# Mutating a nanobody against a Pseudomonas lipoprotein

The target is a lipoprotein from Pseudomonas.

Target sequence: MLKKMSSLFCLVLFAFALSGCGDDKGQEFVGRWTGENKTRMGKPTYVMDISKDGEVFHINLETTADIVGYGKMKKDLQRLEAKAESDSVLSMAGGLATMRLEGKVIHFDGTTYSRSK

Starting nanobody, numbered sequentially along the chain: EVQLLESGGGEVQPGGSLRLSCAASGFTISTYGMSWYRQAPGKQREWVSTILRDGSTKYAESVKGRFTISRDNAKNTLYLQMSSLRAEDTAVYYCAKPGPFATTFSPFSFSWGQGTLVTVKP

The two are predicted to dock like this:
């Protein structure tokens, strides 16, 4: 009896309100994440702001690094889209790359990210 | 030397169509996933579309159903067919190639073209 009401509750919510019952996939990615790396070009730092709108994730990626030929630290900003393949994997920019959540960190593009406050 | 040259931009009425081209040299486009990005004045650069090495295509939600990415491997050229254009599609459009040693979203390994301006009159 409670299971039938729970199933009907999800159907009713989908019909009249937010479609929420199946839309939690990847929710733990949402938030602000910071990372840094060491490369031959220096020590870039990264900030990802990840938000969710329905089944689509939006990522604002800020990269700060000393780019060869520019002399000083430069910021680069880009906005990407992703979709959840699971609770722990996002498929980025049409599948060119993936982002993986393991425990409290994200692994993406050779960099490990920690949640920022 | 890797070079990407975008063309085909211009002024168009709402609802109109344009085809953008990106002539590539210094590499074989079919060996990489290739993408289009765009940047409107005062906004950050945003991903628009990708064609993967296997030929499958993906689109940002804002352009799905209106834009088609394709390539001609014999001409080493990437295309973006845009239809049902809207004022919010006004931007400089760039094609992008990932680098051979960097991950797909490292801004320091992407090769970018010079861009081609698309203006959709309000």
């Amino acid at each position: 009896m409670l299971k039938k009401m729970s199933s009907l509750f999800c159907l009713v919510l989908f019909a009249f309100a937010l479609s929420g019952c199946g839309d939690d996939k990847g929710q733990e990615f949402v938030g602000r994440w910071t990372g840094e790396n060491k490369t031959r070009m220096g020590k870039p730092t990264y900030v990802m702001d990840i938000s969710k709108d329905g089944e689509v994730f939006h990522i604002n990626l800020e990269t700060t690094a000393d780019i060869v030929g520019y002399g000083k630290m430069k910021k680069d900003l880009q906005r990407l889209e992703a979709k959840a393949e699971s609770d722990s994997v996002l498929s980025m920019a049409g599948g060119l790359a993936t982002m993986r959540l393991e425990g409290k960190v994200i692994h993406f593009d050779g960099t490990t990210y920690s949640r920022s406050k | 030397e890797v070079q990407l040259l975008e063309s085909g931009g211009g002024e168009v009425q709402p609802g109109g169509s344009l085809r953008l081209s990106c002539a590539a040299s210094g590499f074989t486009i079919s060996t990489y996933g290739m993408s289009w990005y765009r940047q409107a004045p005062g906004k950050q650069r945003e991903w628009v579309s990708t064609i993967l090495r296997d030929g499958s295509t993906k689109y940002a939600e804002s352009v799905k159903g209106r834009f088609t990415i394709s390539r001609d491997n014999a001409k080493n050229t990437l295309y973006l067919q845009m239809s049902s254009l809207r004022a919010e599609d006004t931007a400089v459009y760039y094609c992008a190639k990932p680098g051979p040693f960097a991950t797909t979203f490292s801004p320091f390994s992407f090769s970018w073209g010079q861009g081609t301006l698309v203006t959709v009159k309000p």

All structures and binding outcomes here are computed predictions, not measurements.

## Trial 1

Q: The binder's CDR3 takes leucine in place of Phe105, which touches target Leu80, Met92, Ala97 and Phe108, and histidine in place of Pro107, which touches target Thr63 and Asp76. Is predicted binding tighter than in the parent sequence, the best design so far?

A: No, much looser. No reliable pose emerges. Both original rings may provide important packing, but their effects are not separated.

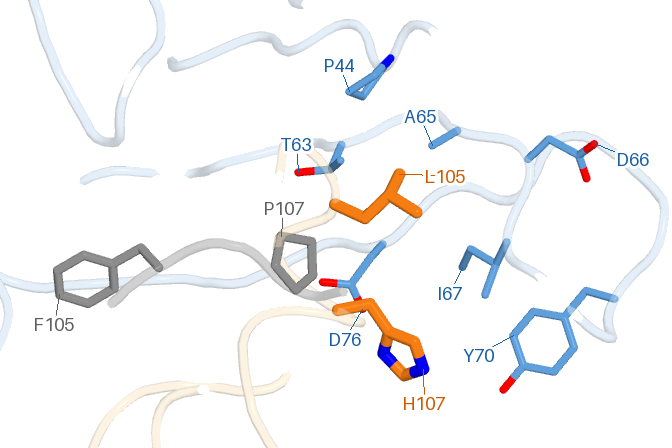
Leu105 and His107 overlaid on the parent pose near target Thr63 and Asp76, with old side chains gray, new ones orange and target residues blue. Each close-up shows one of several predicted models, with close polar atoms joined by dashes; the discussion ignores those that don't recur across predictions.

## Trial 2

Q: The binder takes threonine in place of Leu52, a CDR2 residue against target Gly95, and arginine in place of Thr103, a CDR3 residue against target Asp109. Does predicted binding go down?

A: Yes, steeply, and the pose becomes uncertain. Putting a positive charge near an aspartate does not guarantee a useful salt bridge.

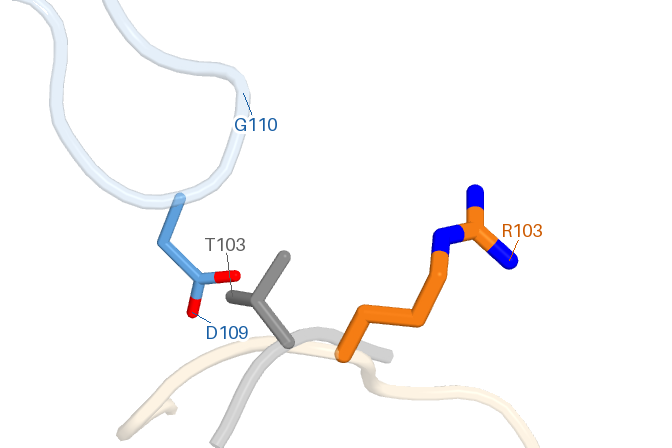
Arginine in place of Thr103, near target Asp109 and Gly110.

## Trial 3

Q: CDR3 takes valine in place of Thr104, which rests on target Leu96, and arginine in place of Ser106, which grazes target Asp109. Is modelled binding tighter, looser or the same?

A: Much looser, with no dependable pose. Arginine may crowd the loop, though valine could also contribute.

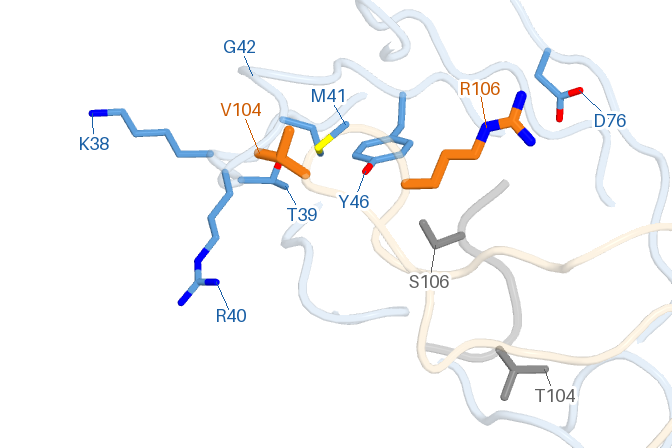
Val104 and Arg106 overlaid on the parent pose near target Arg40 and Tyr46.

## Trial 4

Q: The binder takes leucine in place of Lys58, in CDR2 against target Gly94, and arginine in place of Thr104, against target Leu96. Is it expected to bind better or worse?

A: Far worse, and it cannot be placed confidently. Position 104 may lack room for arginine, but neither mutation is tested alone.

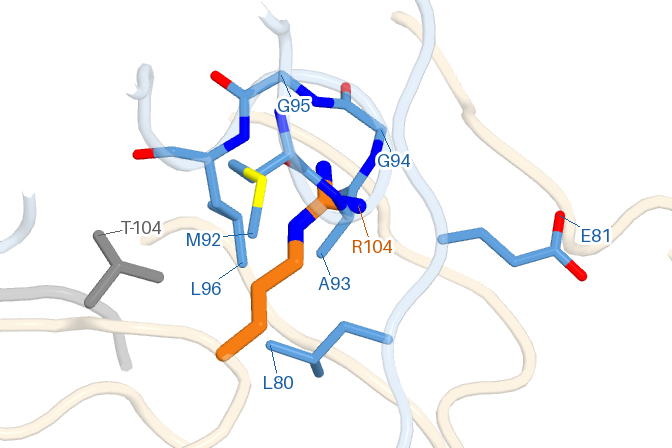
Arg104 overlaid on the parent pose near target Leu80 and Leu96.

## Trial 5

Q: The binder takes phenylalanine in place of Leu52, which meets target Gly95, and asparagine in place of Pro107, which meets target Thr63 and Asp76. Is it predicted to bind less effectively?

A: Yes, far less effectively, with no convincing pose. Losing proline's backbone restraint or adding bulk in CDR2 could be responsible.

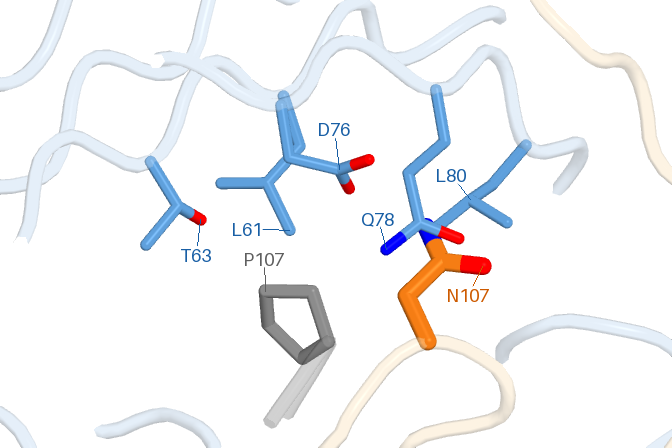
Asn107 overlaid on the parent pose near target Thr63 and Asp76.

## Trial 6

Q: Binder Thr104 leans on target Leu96. Does serine in place of Thr104 compromise predicted recognition?

A: No, recognition improves, and this becomes the parent sequence. Ser104's backbone hydrogen-bonds to target Asp109, and binder Gln44 gains packing against target Asn60 and Gln78. Shedding threonine's methyl group may let the loop settle more comfortably.

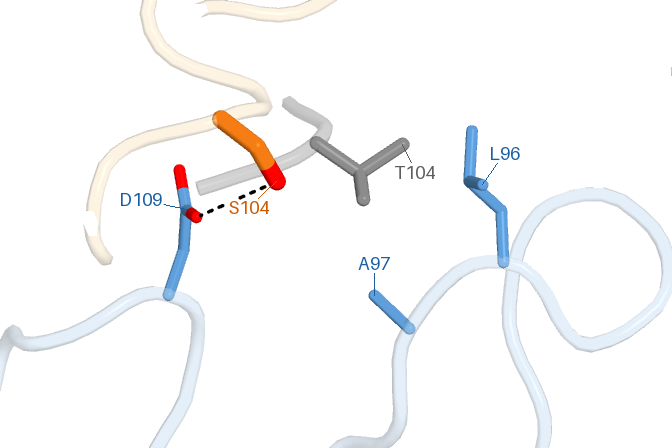
Serine in place of Thr104, near target Leu96 and Asp109.

## Trial 7

Q: The binder takes histidine in place of Leu52, now against target Leu96, and leucine in place of Phe105. Phe105 nestles among target Leu80, Ala93, Leu96, Ala97 and Phe108, with backbone hydrogen bonds to target Gln78 and Asp109. Is predicted binding tighter?

A: No, much looser, without a trustworthy pose. Leucine may underfill this hydrophobic patch, and polar histidine may suit its edge poorly.

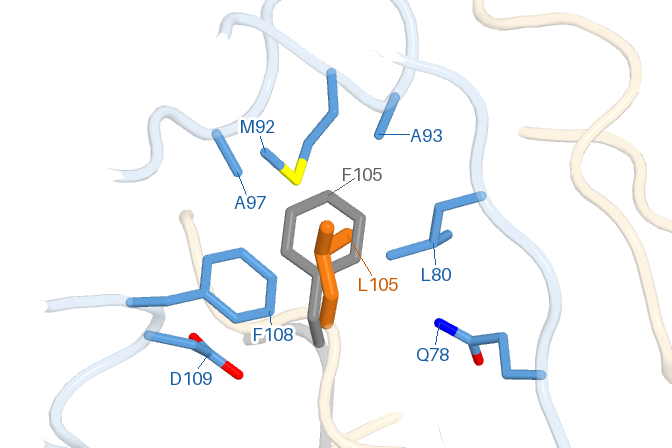
Leucine in place of Phe105, near target Leu80, Ala97 and Phe108.

## Trial 8

Q: CDR3 takes asparagine in place of Pro107, which touches target Asp76, and threonine in place of its own Phe108, which touches target Met41, Thr63 and Lys74. Does computed binding fall?

A: Yes, sharply, and the pose is unresolved. The loop probably suffers from losing rigidity, a broad aromatic surface, or both.

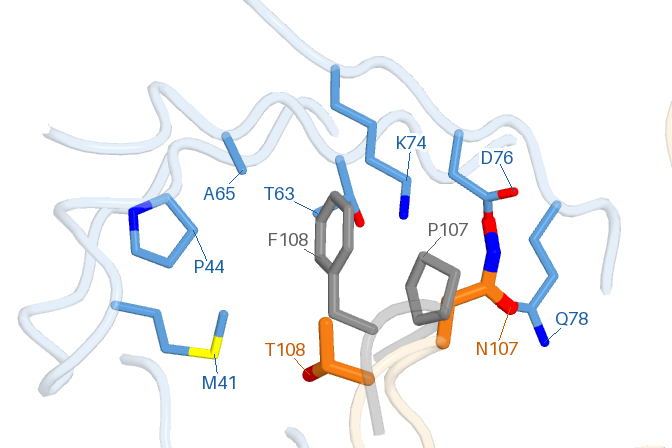
The new Asn107 and Thr108 near target Thr63, Lys74 and Asp76.

## Trial 9

Q: CDR3 takes isoleucine in place of Thr103, which brushes target Asp109, and aspartate in place of Ser104, whose backbone hydrogen-bonds to that residue. What is the predicted verdict: tighter, looser or the same?

A: Much looser. With no reliable pose, repulsion between binder Asp104 and target Asp109 is only a plausible guess.

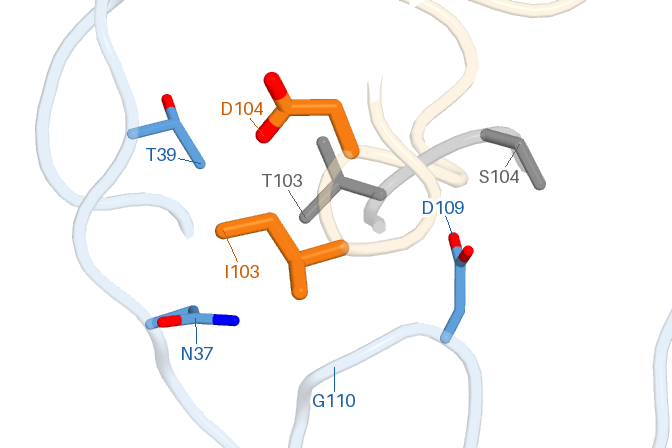
Ile103 and Asp104 overlaid on the parent pose near target Thr39 and Asp109.

## Trial 10

Q: The binder takes serine in place of Lys58, against target Gly94, and leucine in place of Phe101, in CDR3 against target Arg40. Is modelled binding better or worse?

A: Better, and both mutations enter the parent sequence. Ser58 still meets target Gly94, while Leu101 makes no lasting contact. Binder Glu61 gains packing against target Glu81, and binder Gln44 loses its packing against target Asn60. These shifts do not clearly explain the gain.

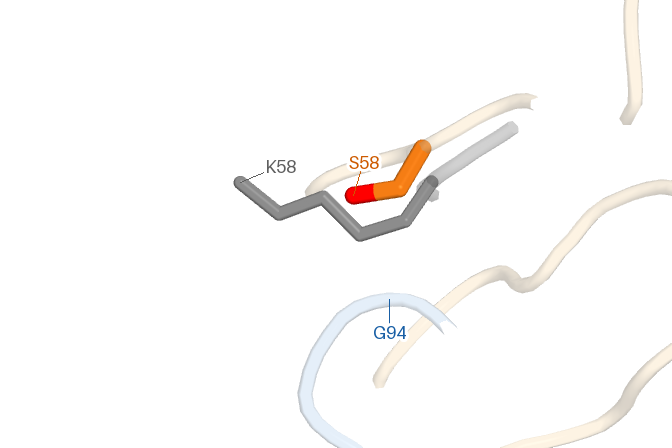
Serine in place of Lys58, beside target Gly94.

## Trial 11

Q: CDR3 takes phenylalanine in place of Leu101, which has no steady partner, and aspartate in place of Thr103, which now skims target Leu96. Is predicted binding less effective?

A: No, more effective, and both mutations carry forward. The restored Phe101 makes no consistent contact, Asp103 only grazes target Asp109, and binder Phe108 gains contact with target Asp76. Two neighbouring acids offer no obvious benefit, so the effect may be indirect, through loop shape.

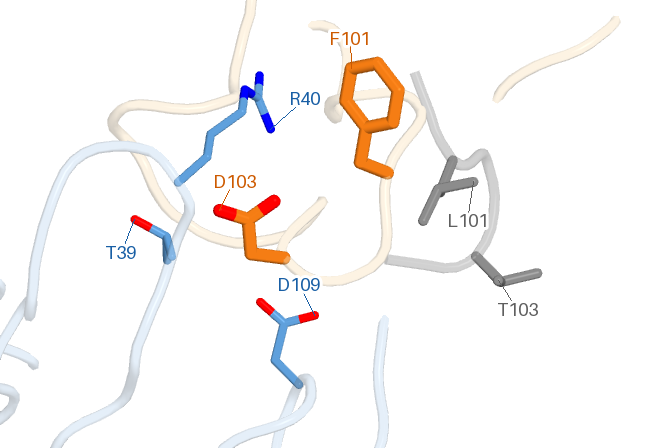
Asp103 and Phe101 near target Thr39, Arg40 and Asp109, with the previous binder overlaid on the new pose.

## Trial 12

Q: Binder Pro107 sits against target Asp76. Does tyrosine in place of Pro107 compromise modelled recognition?

A: Yes, severely. Tyr107 lies against target Leu96 and Phe108 instead. Although binder Glu46 now meets target Arg79, binder Phe105 loses its backbone hydrogen bond to target Asp109, and binder Phe108 leaves target Asp76. This single mutation suggests that compact, rigid proline keeps its aromatic neighbours positioned.

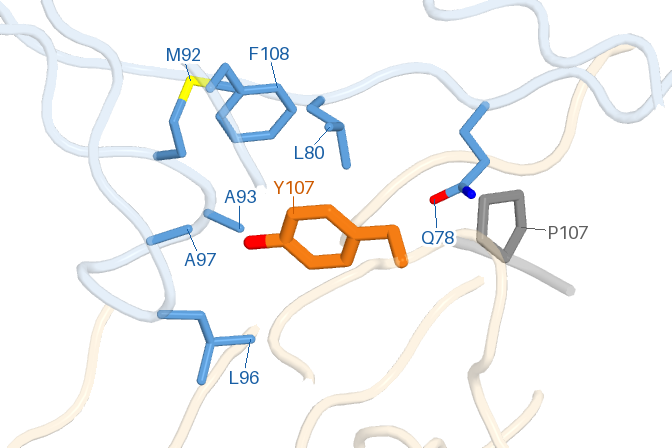
Tyrosine in place of Pro107, near target Leu96 and Phe108.

## Trial 13

Q: CDR3 takes tyrosine in place of Ser104, now lightly touching target Asp109, and serine in place of Pro107, against target Asp76. Is the variant expected to bind more tightly?

A: No, far less tightly. Tyr104 finds no stable partner, Ser107 only brushes target Leu61, Thr63 and Asp109, and binder Phe105 loses target Ala93 and Ala97. Proline's loss may again disturb the loop, though tyrosine's bulk could share the blame.

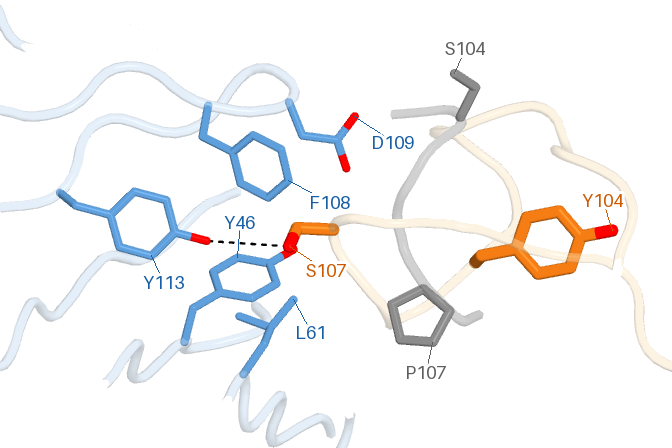
Tyr104 and Ser107 near target Leu61 and Asp109, with the previous binder overlaid on the new pose.

## Trial 14

Q: CDR2 takes valine in place of Thr50, which hydrogen-bonds to target Ala93's backbone and touches target Leu96. CDR3 takes asparagine in place of Ser106, whose backbone hydrogen-bonds to target Asp109. Does predicted binding drop?

A: Yes, it drops. Val50 rests on target Gly94, and Asn106 skims target Pro44, Tyr46 and Thr63. Valine lacks threonine's hydroxyl, and both original hydrogen bonds disappear. New ones from binder Ser104 to target Asp109 and binder Phe105 to target Gln78 apparently do not compensate.

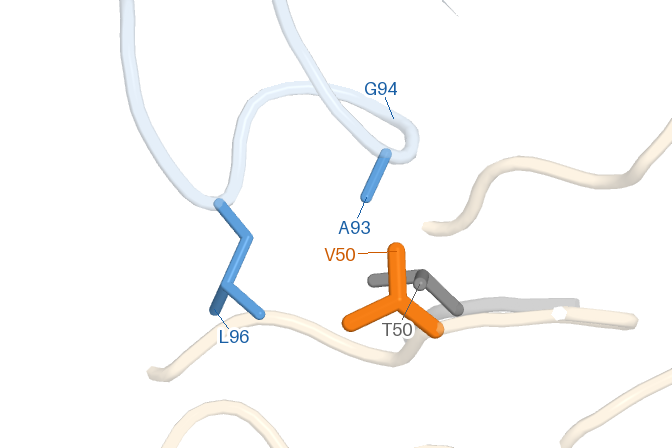
Valine in place of Thr50, near target Ala93, Gly94 and Leu96.

## Trial 15

Q: The binder takes valine in place of Leu52, against target Leu96, and proline in place of Asp103, which grazes target Asp109. Is computed binding tighter, looser or unchanged?

A: Looser. Val52 scarcely reaches target Gly94, Gly95 and Leu96. Pro103 meets target Thr39, and binder Ser104 gains hydrogen bonds to target Asp109. Valine's shorter reach or proline's stiffness may outweigh those additions.

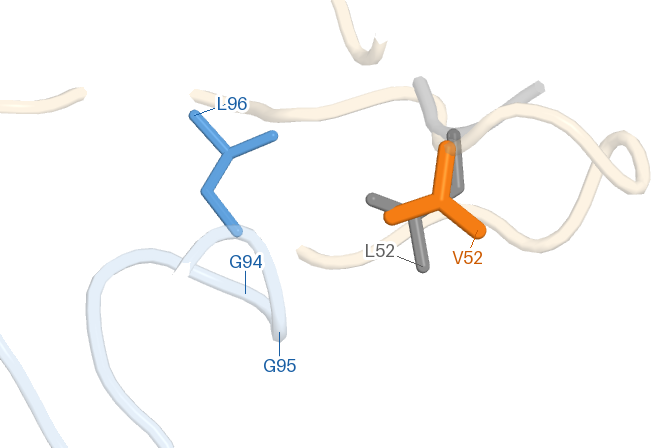
Valine in place of Leu52, near target Gly94, Gly95 and Leu96.

## Trial 16

Q: The binder takes phenylalanine in place of Ser58, against target Gly94, and aspartate in place of Ser104, which brushes target Asp109. Is predicted binding better or worse than in the parent sequence?

A: Worse. Phe58 still touches only target Gly94, while Asp104 puts its negative charge near target Asp109. Repulsion is a likely contributor, although the mutations are not separated.

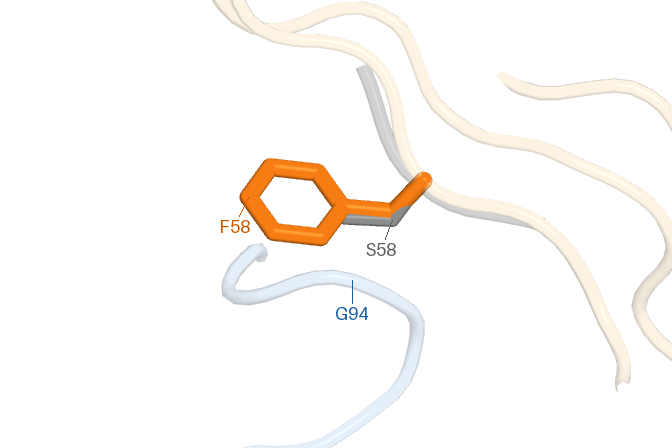
Phenylalanine in place of Ser58, beside target Gly94.

## What this target wants

The best design comes from trial 11 and is predicted to bind far better than the start. It carries serine in place of Lys58, aspartate in place of Thr103 and serine in place of Thr104.

Final sequence: EVQLLESGGGEVQPGGSLRLSCAASGFTISTYGMSWYRQAPGKQREWVSTILRDGSTSYAESVKGRFTISRDNAKNTLYLQMSSLRAEDTAVYYCAKPGPFADSFSPFSFSWGQGTLVTVKP

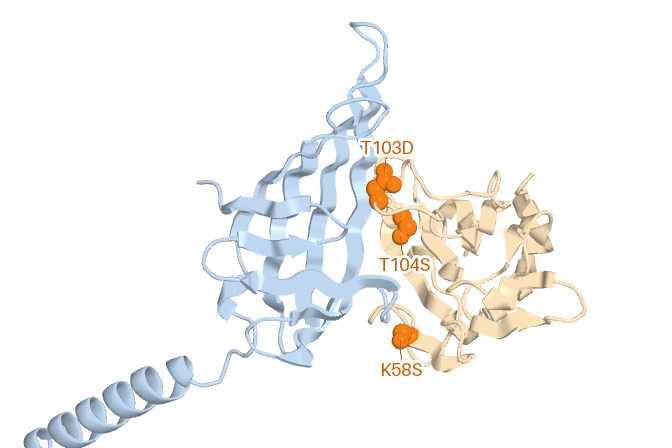
The final complex, with the target pale blue, the binder pale orange and the mutated side chains as orange spheres.

In the confidently modelled complex, framework residues that were never mutated carry much of the interface. Binder Arg45 and Trp47 pair backbone to backbone with the target strand bearing Leu77 and Arg79. Arg45 also forms a salt bridge with target Asp76, binder Gln44 hydrogen-bonds to target Asn60, and binder Tyr37 rests on target Leu80.

In CDR3, the predictions favor aromatic Phe105 on the hydrophobic patch around target Leu80 and Leu96, rigid Pro107 against target Asp76, and the binder's Phe108 beside target Thr63 and Lys74, with small serines at 104 and 106. In CDR2, they favor Thr50's hydroxyl for the backbone of target Ala93 and Leu52's hydrophobic reach to target Leu96. Binder Ser58 and Asp103 belong to favorable pairs, but only positions 104 and 107 are tested alone.

The predictions disfavor designs that replace binder Pro107, shrink binder Phe105 or Phe108, or put bulk or negative charge at position 104. They also suggest that extra hydrogen bonds need not help when existing contacts are lost.